Side-chain replacements in a minibinder against L-dopachrome isomerase

The binder covers a surface of L-dopachrome isomerase from Dikarya made up of an exposed β-strand edge, a neighbouring helix and the loops around them. The 76-residue minibinder pairs its first strand with that edge, while its first helix and fourth strand lie against the target helix. All structures and effects described here are computed, and none has been confirmed by experiment.

Target sequence: MPFLELLTNATLSREQSKELALSLSKTASEILRKPEALISVRVQANEVLTFAGTHDPCFQLRITSLGNLKPDNTILFSKAFADFLKIKIGVENDRGYIVFSDPGYKGTTGAELWGSKHE

Starting binder sequence: SLKLKRINVIFEMFVDEKLVPEFEKEVKEEVERFVELAKKNYGTENVTVYYKIPYTMEGGRLKAIIPMIIDYLEDD

Folding the sequences together gives this model.
Amino acid sequence: MPFLELLTNATLSREQSKELALSLSKTASEILRKPEALISVRVQANEVLTFAGTHDPCFQLRITSLGNLKPDNTILFSKAFADFLKIKIGVENDRGYIVFSDPGYKGTTGAELWGSKHE
Amino acid sequence: SLKLKRINVIFEMFVDEKLVPEFEKEVKEEVERFVELAKKNYGTENVTVYYKIPYTMEGGRLKAIIPMIIDYLEDD
């Protein structure tokens, strides 16, 4: 059930934003190794956004996913997503945050430390 | 030429308070494993990950909010 939210001050037409959302959906399926049928993508371009105190092109990308977010995986995923954003909307890798969130709970008795099993 | 690149990451997860020591150990081990794999997979010896493991309370549950800065060299 990956849920991706991209916020950027990059200037995109509505059609460009729709194309970006579909492209990000396919790319997210490949990177996260989750069926695209489980993925939802939201793109908010043309926003007022700053990074490091300036309005130069920047982004915020939040990725919520169950069961496959671990430090080593998120480091690999982050490079893939950052490179995608540079190619598609021209924002530099260091001009934003990529937030990975696992809403799973590490349980009280013998639960896995890393998200929910088989999700 | 080789250029230094940086990716700013935040990893969030709810953690049982009783499991904090085990969780922090796993984070350290996973980061160390990634750095070694990145050297092999990206063809670069200069990959560094800076991170901290601060916590907050959210809805009565402990939440780790782990900022990570990933620095690496990449050929343009």
């Amino acid at each position: 059930m990956p849920f991706l939210e991209l916020l950027t001050n990059a200037t995109l037409s509505r059609e460009q934003s729709k194309e970006l959302a579909l492209s990000l959906s396919k790319t997210a399926s490949e990177i996260l190794r989750k069926p695209e049928a489980l993925i939802s993508v939201r793109v908010q371009a043309n926003e007022v956004l700053t990074f490091a105190g300036t309005h130069d092109p920047c982004f915020q990308l939040r990725i919520t996913s169950l069961g496959n977010l671990k430090p080593d995986n998120t480091i690999l995923f982050s490079k893939a997503f950052a490179d995608f954003l540079k190619i598609k909307i021209g924002v530099e890798n260091d001009r934003g945050y990529i937030v990975f969130s696992d809403p799973g709970y590490k349980g009280t008795t013998g639960a896995e430390l890393w998200g929910s099993k088989h999700e | 030429s080789l250029k230094l690149k940086r990716i700013n990451v935040i990893f969030e997860m709810f953690v049982d308070e009783k499991l904090v020591p085990e969780f922090e150990k796993e984070v350290k081990e996973e980061v160390e494993r990634f750095v070694e794999l990145a050297k092999k997979n990206y063809g670069t010896e200069n990959v560094t990950v800076y991170y901290k493991i601060p916590y907050t309370m959210e809805g009565g549950r402990l939440k780790a909010i782990i900022p990570m800065i990933i620095d690496y060299l990449e050929d343009d």

Each round is compared with the baseline, the best design up to that point, which is initially the starting binder.

Round 1 tests N8->I + M68->V, and the variant shows reduced predicted binding. In the binder's first strand, N8 hydrogen-bonds to the backbone of target D94 and G96. Isoleucine keeps the strand pairing with target I98 but cannot form these side-chain bonds, and nearby binder R6 loses its hold on D94. In the fourth strand, M68 reaches target P71 and I75, whereas the shorter valine makes no lasting contact. Either loss could account for the decline, and neither replacement is kept.

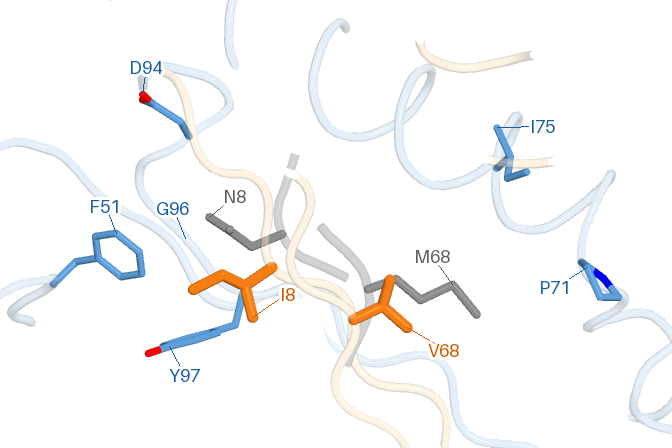
N8->I + M68->V near target P71, I75, D94, G96 and Y97, with old side chains in gray, new ones in orange and target residues in blue. Dashes in these pictures mark polar contacts in a single prediction; the text goes by what most predictions agree on, which may be fewer bonds.

In round 2, as a result of V27->T, much of the predicted affinity is lost. V27, in the binder's first helix, rests against target P71 and W114. Threonine is similar in shape but brings a hydroxyl to this nonpolar contact, which may be unfavorable here. The variant cannot be placed reliably on the target, so that reading is tentative. Valine stays.

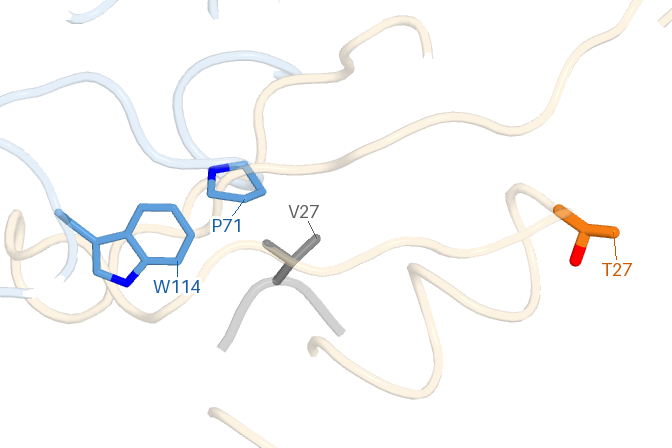
V27->T laid onto the earlier design's pose, beside target P71 and W114.

With F34->G in round 3, the binder is predicted to grip the target far better. F34 projects from the first helix onto target D72, I75 and L76, while glycine only grazes D72 and I75. Binder R33 gains contact with D72, although some contacts elsewhere lapse, including the hydrogen bond from binder Y72 to target N93. Since glycine usually destabilizes a helix, the gain suggests that the bulky ring hinders the fit between the two helices. This variant becomes the baseline.

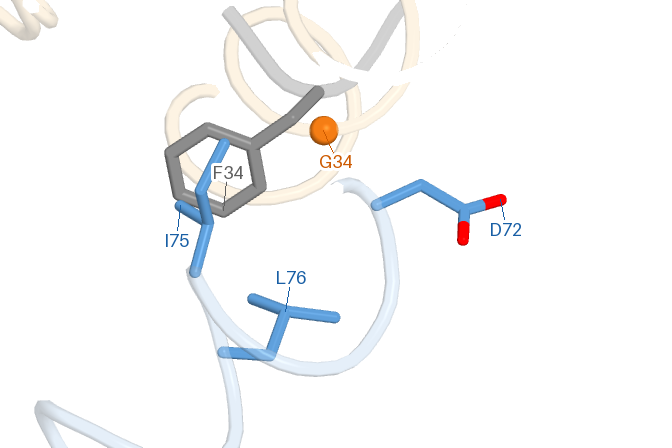
F34->G with target D72, I75 and L76.

The E30->Y variant of round 4 shows essentially unchanged predicted binding. Binder E30, in the first helix, lies against target K70, P71 and D72, close to the negative charge of D72. Tyrosine removes that like-charge pairing and reaches target W114, but a backbone hydrogen bond with D72 disappears. These changes may offset one another, and the baseline keeps E30.

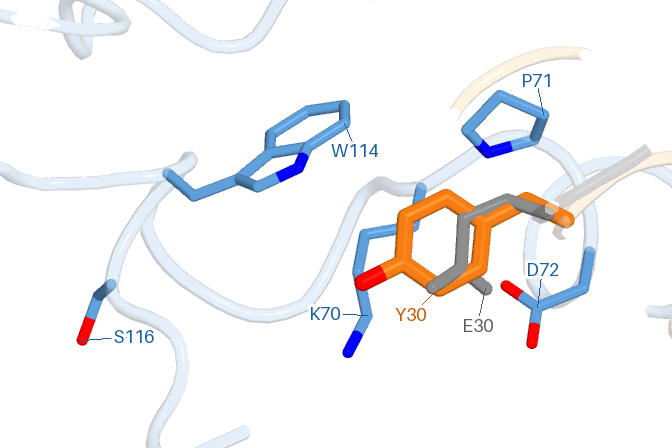
E30->Y among target K70, P71, D72 and W114.

Round 5 introduces K5->Q, and predicted affinity is neither gained nor lost. K5, early in the binder's first strand, sits near the like charge of target K86. Glutamine removes the charge and only brushes target K79 and N93, so any repulsion there appears to cost little. The replacement is not carried forward.

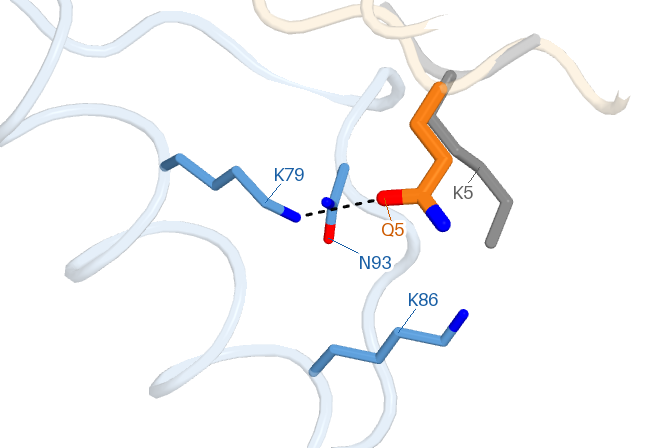
K5->Q with target K79, K86 and N93.

With L37->R + Y42->I in round 6, the modelled grip on the target improves. Both positions belong to the binder's first helix. Arginine preserves the leucine's contact with target L76 and adds hydrogen bonds to target N73 and the backbone of D72. Isoleucine keeps the tyrosine's contact with target K79 but gives up L76. Arginine's long stem and polar tip plausibly suit a spot where a leucine adjoins polar groups, although the round does not separate the two replacements. Both enter the baseline.

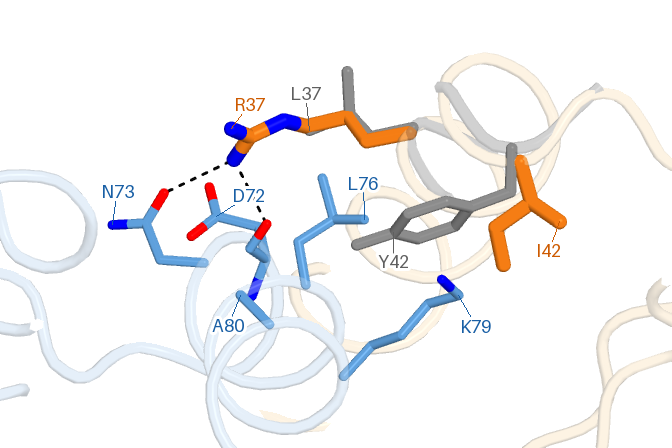
L37->R + Y42->I with target D72, N73, L76 and K79.

The F11->L variant of round 7 shows improved predicted binding. From the binder's first strand, F11 meets target L69 and F100. Leucine retains both and also touches target P71, while binder F14 and E26 gain contacts with target P103 and W114, respectively. The smaller, branched side chain seems to fit this hydrophobic patch better than a flat ring. L11 joins the baseline.

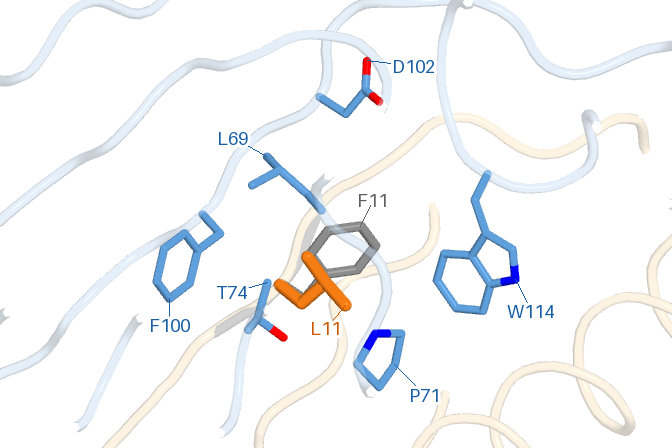
F11->L among target L69, P71, F100 and W114.

In round 8, E22->D brings neither a gain nor a loss of predicted affinity. Neither acidic side chain makes a persistent contact with the target from this position in the binder's first helix, which probably explains why shortening it has so little effect. The baseline is retained.

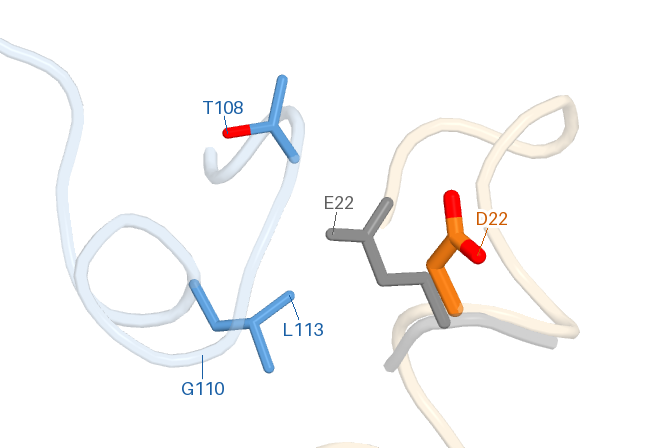
E22->D with target T108, G110 and L113.

With E30->Y + Y72->Q in round 9, the binder is expected to grip the target far worse. In the baseline, E30 contacts target K70, P71, D72 and W114, while Y72 in the binder's fourth strand lies against target K79 and hydrogen-bonds to N93. The variant has no dependable bound arrangement from which to read new contacts. The neutral result of round 4 casts suspicion on Y72->Q, but the baseline has since changed, so the cause remains open. Both replacements are dropped.

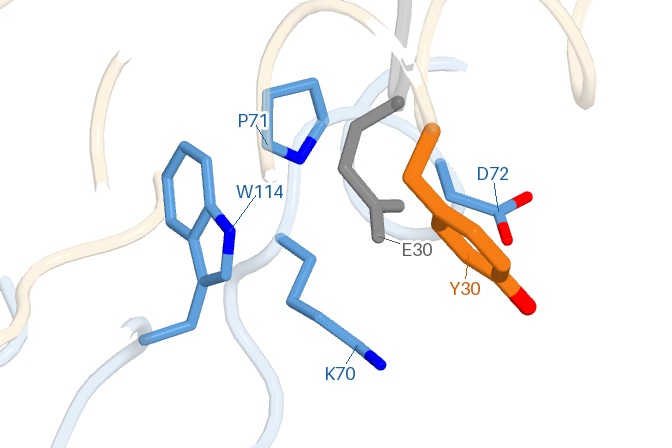
E30->Y laid onto the earlier design's pose, near target K70, P71, D72 and W114.

Round 10 applies V27->T to the current baseline, and the variant shows about the same predicted binding. Binder V27 now contacts only target W114, and threonine makes glancing contact with W114 and P71. The contrast with round 2 suggests that the intervening replacements leave the interface less dependent on this valine. The cost of a replacement can therefore depend on the design that receives it. V27 is kept.

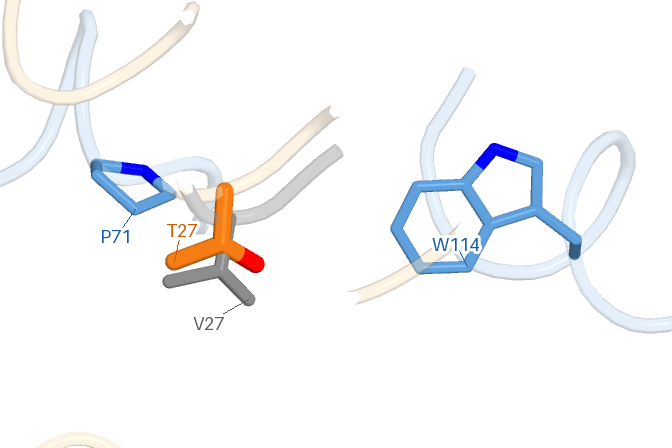
V27->T beside target P71 and W114.

As a result of I70->L in round 11, predicted affinity falls sharply. I70, in the binder's fourth strand, sits against target I75, and the leucine variant yields no trustworthy placement on the target. The two side chains match in size and are both hydrophobic, which points to shape as the cause. Isoleucine's branch next to the backbone may support both the strand and its fit against I75, though no contacts are available to confirm this. I70 remains.

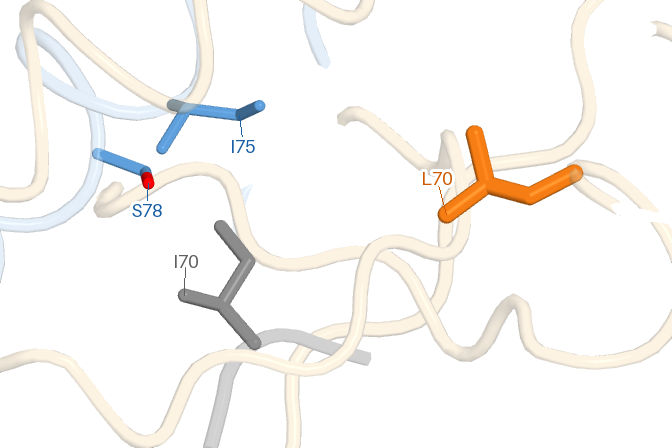
I70->L laid onto the earlier design's pose, with target I75 and S78.

With E30->I in round 12, the binder's predicted grip weakens. Isoleucine still touches target P71 and D72, but loses the glutamate's contacts with target K70 and W114 and its hydrogen bonds with D72. Binder R33 also loses its salt bridge to D72, and binder R37 its bond to the D72 backbone. Given the earlier tolerance of tyrosine, reach and a polar end may matter more here than negative charge. The baseline is unchanged.

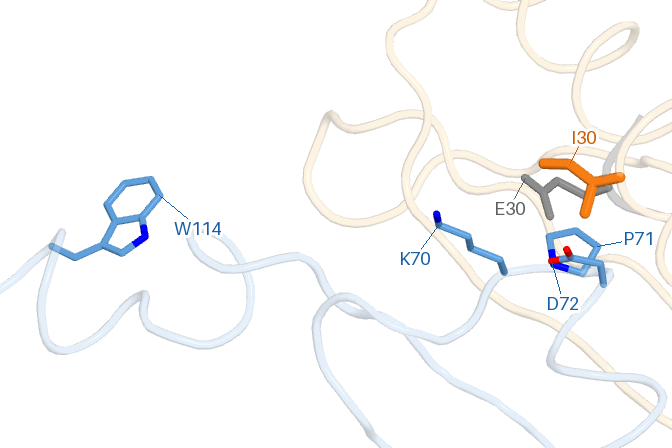
E30->I with target K70, P71, D72 and W114.

The V31->I variant of round 13 shows no clear change in predicted binding. Both side chains contact target P71 from the binder's first helix, and the extra carbon finds no new partner. The hydrogen bond from the binder's E30 side chain to the target's D72 backbone disappears, suggesting that this bond alone is not decisive. V31 stays.

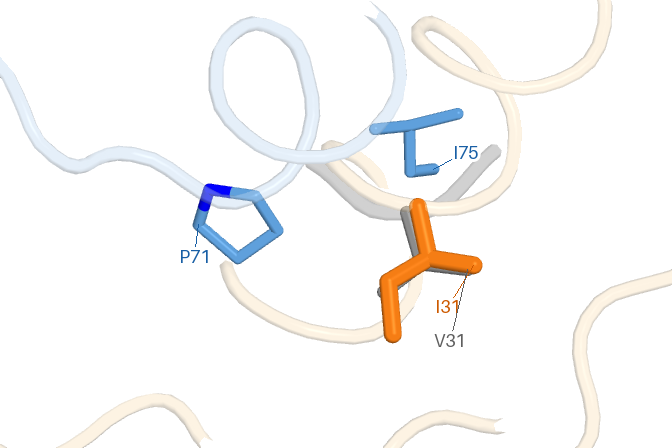
V31->I near target P71 and I75.

Round 14 combines E30->L + I70->P, with a large loss of predicted affinity. The binder shifts on the target. Leucine touches target P71 and I75 but lacks the glutamate's contacts with K70, D72 and W114, while binder L11 and M13 separate from target L69 and W114, respectively. Proline still meets target I75, but its constrained backbone and missing amide hydrogen probably distort the fourth strand. Other replacements at each position are unfavorable on their own, so both may contribute. Neither is adopted.

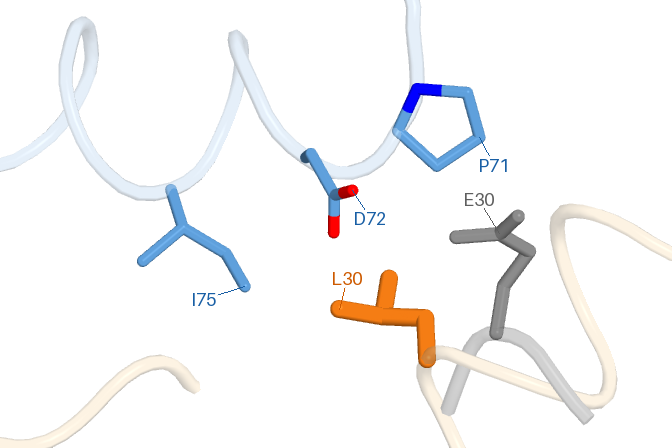
E30->L with the old binder laid onto the new pose, near target P71, D72 and I75.

With I42->F in round 15, the modelled grip is about the same. Phenylalanine rests against target K79, as isoleucine and the starting tyrosine do from this position in the binder helix. The hydrocarbon stem of that lysine apparently accepts either a branched or an aromatic neighbour. The baseline keeps I42.

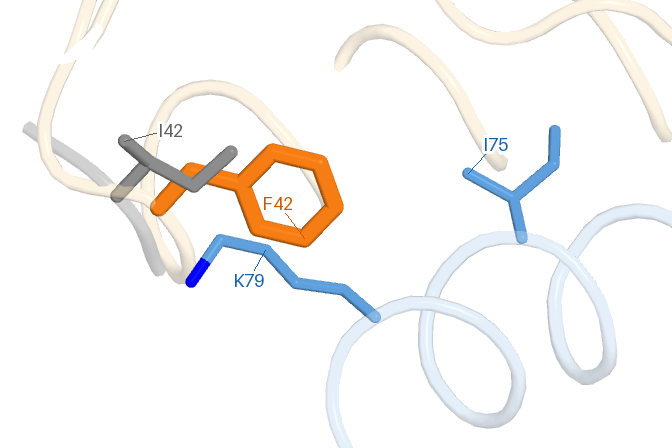
I42->F with target I75 and K79.

The F14->Y + E22->S variant of round 16 shows essentially unchanged predicted binding. In the binder's first strand, tyrosine preserves the contact with target P103 and adds one with E119. Serine lightly touches target H118 from a position that previously has no stable contact, and binder E26 hydrogen-bonds to the same histidine. These additions involve the end of the target chain, which may be too mobile to offer much. The pair is not retained.

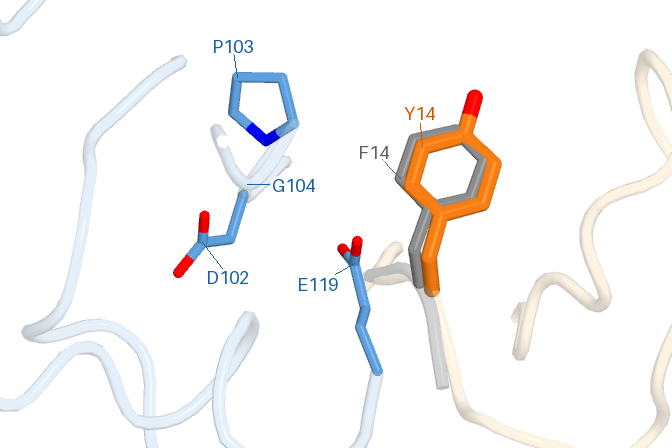
F14->Y with target D102, P103, G104 and E119.

The best design overall is the baseline set in round 7, which carries F11->L + F34->G + L37->R + Y42->I. Its predicted binding is far better than that of the starting binder, and its interface is modelled with confidence.

Final binder sequence: SLKLKRINVILEMFVDEKLVPEFEKEVKEEVERGVERAKKNIGTENVTVYYKIPYTMEGGRLKAIIPMIIDYLEDD

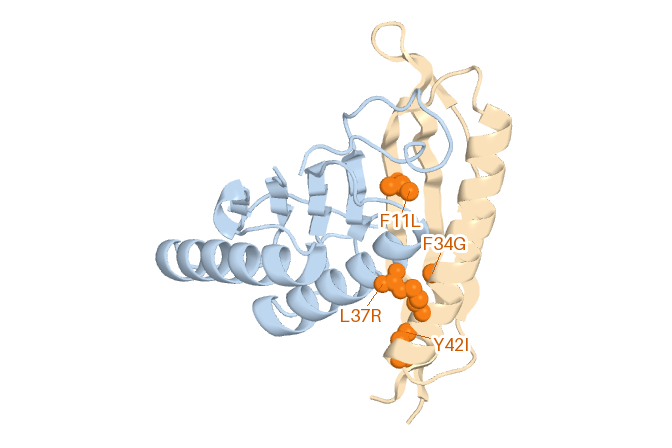
The whole final complex, with the target in pale blue, the binder in pale orange and the side chains that differ from the start as orange spheres.

Against this target, the predictions favor a binder strand that pairs with the backbone of target D94, I98, F100 and D102. Along that strand, binder N8 supplies side-chain hydrogen bonds, I7, V9 and I10 cover nonpolar surface, and E12 forms a salt bridge with target R62, although none of these is varied alone. Leucine is preferred to phenylalanine at binder position 11, facing target L69, P71 and F100. In the binder helix, the favored arrangement has glycine rather than a bulky ring at 34, a long side chain with a polar end at 30, and arginine at 37 beside target D72 and N73, the last tested only together with isoleucine at 42. Valine is the safer choice at 27, next to target W114. The binder's fourth strand is best left with isoleucine at 70 against target I75 and, less certainly, tyrosine at 72 against target K79.

The predictions argue against leucine at binder position 70 and isoleucine at 30, and against the pairs N8->I + M68->V, E30->Y + Y72->Q and E30->L + I70->P. They are largely indifferent to the replacements tried at binder positions 5, 14, 22 and 31, and to phenylalanine in place of isoleucine at 42. Overall, they favor a close, uncrowded fit around target P71, D72 and I75 over extra contacts at the rim.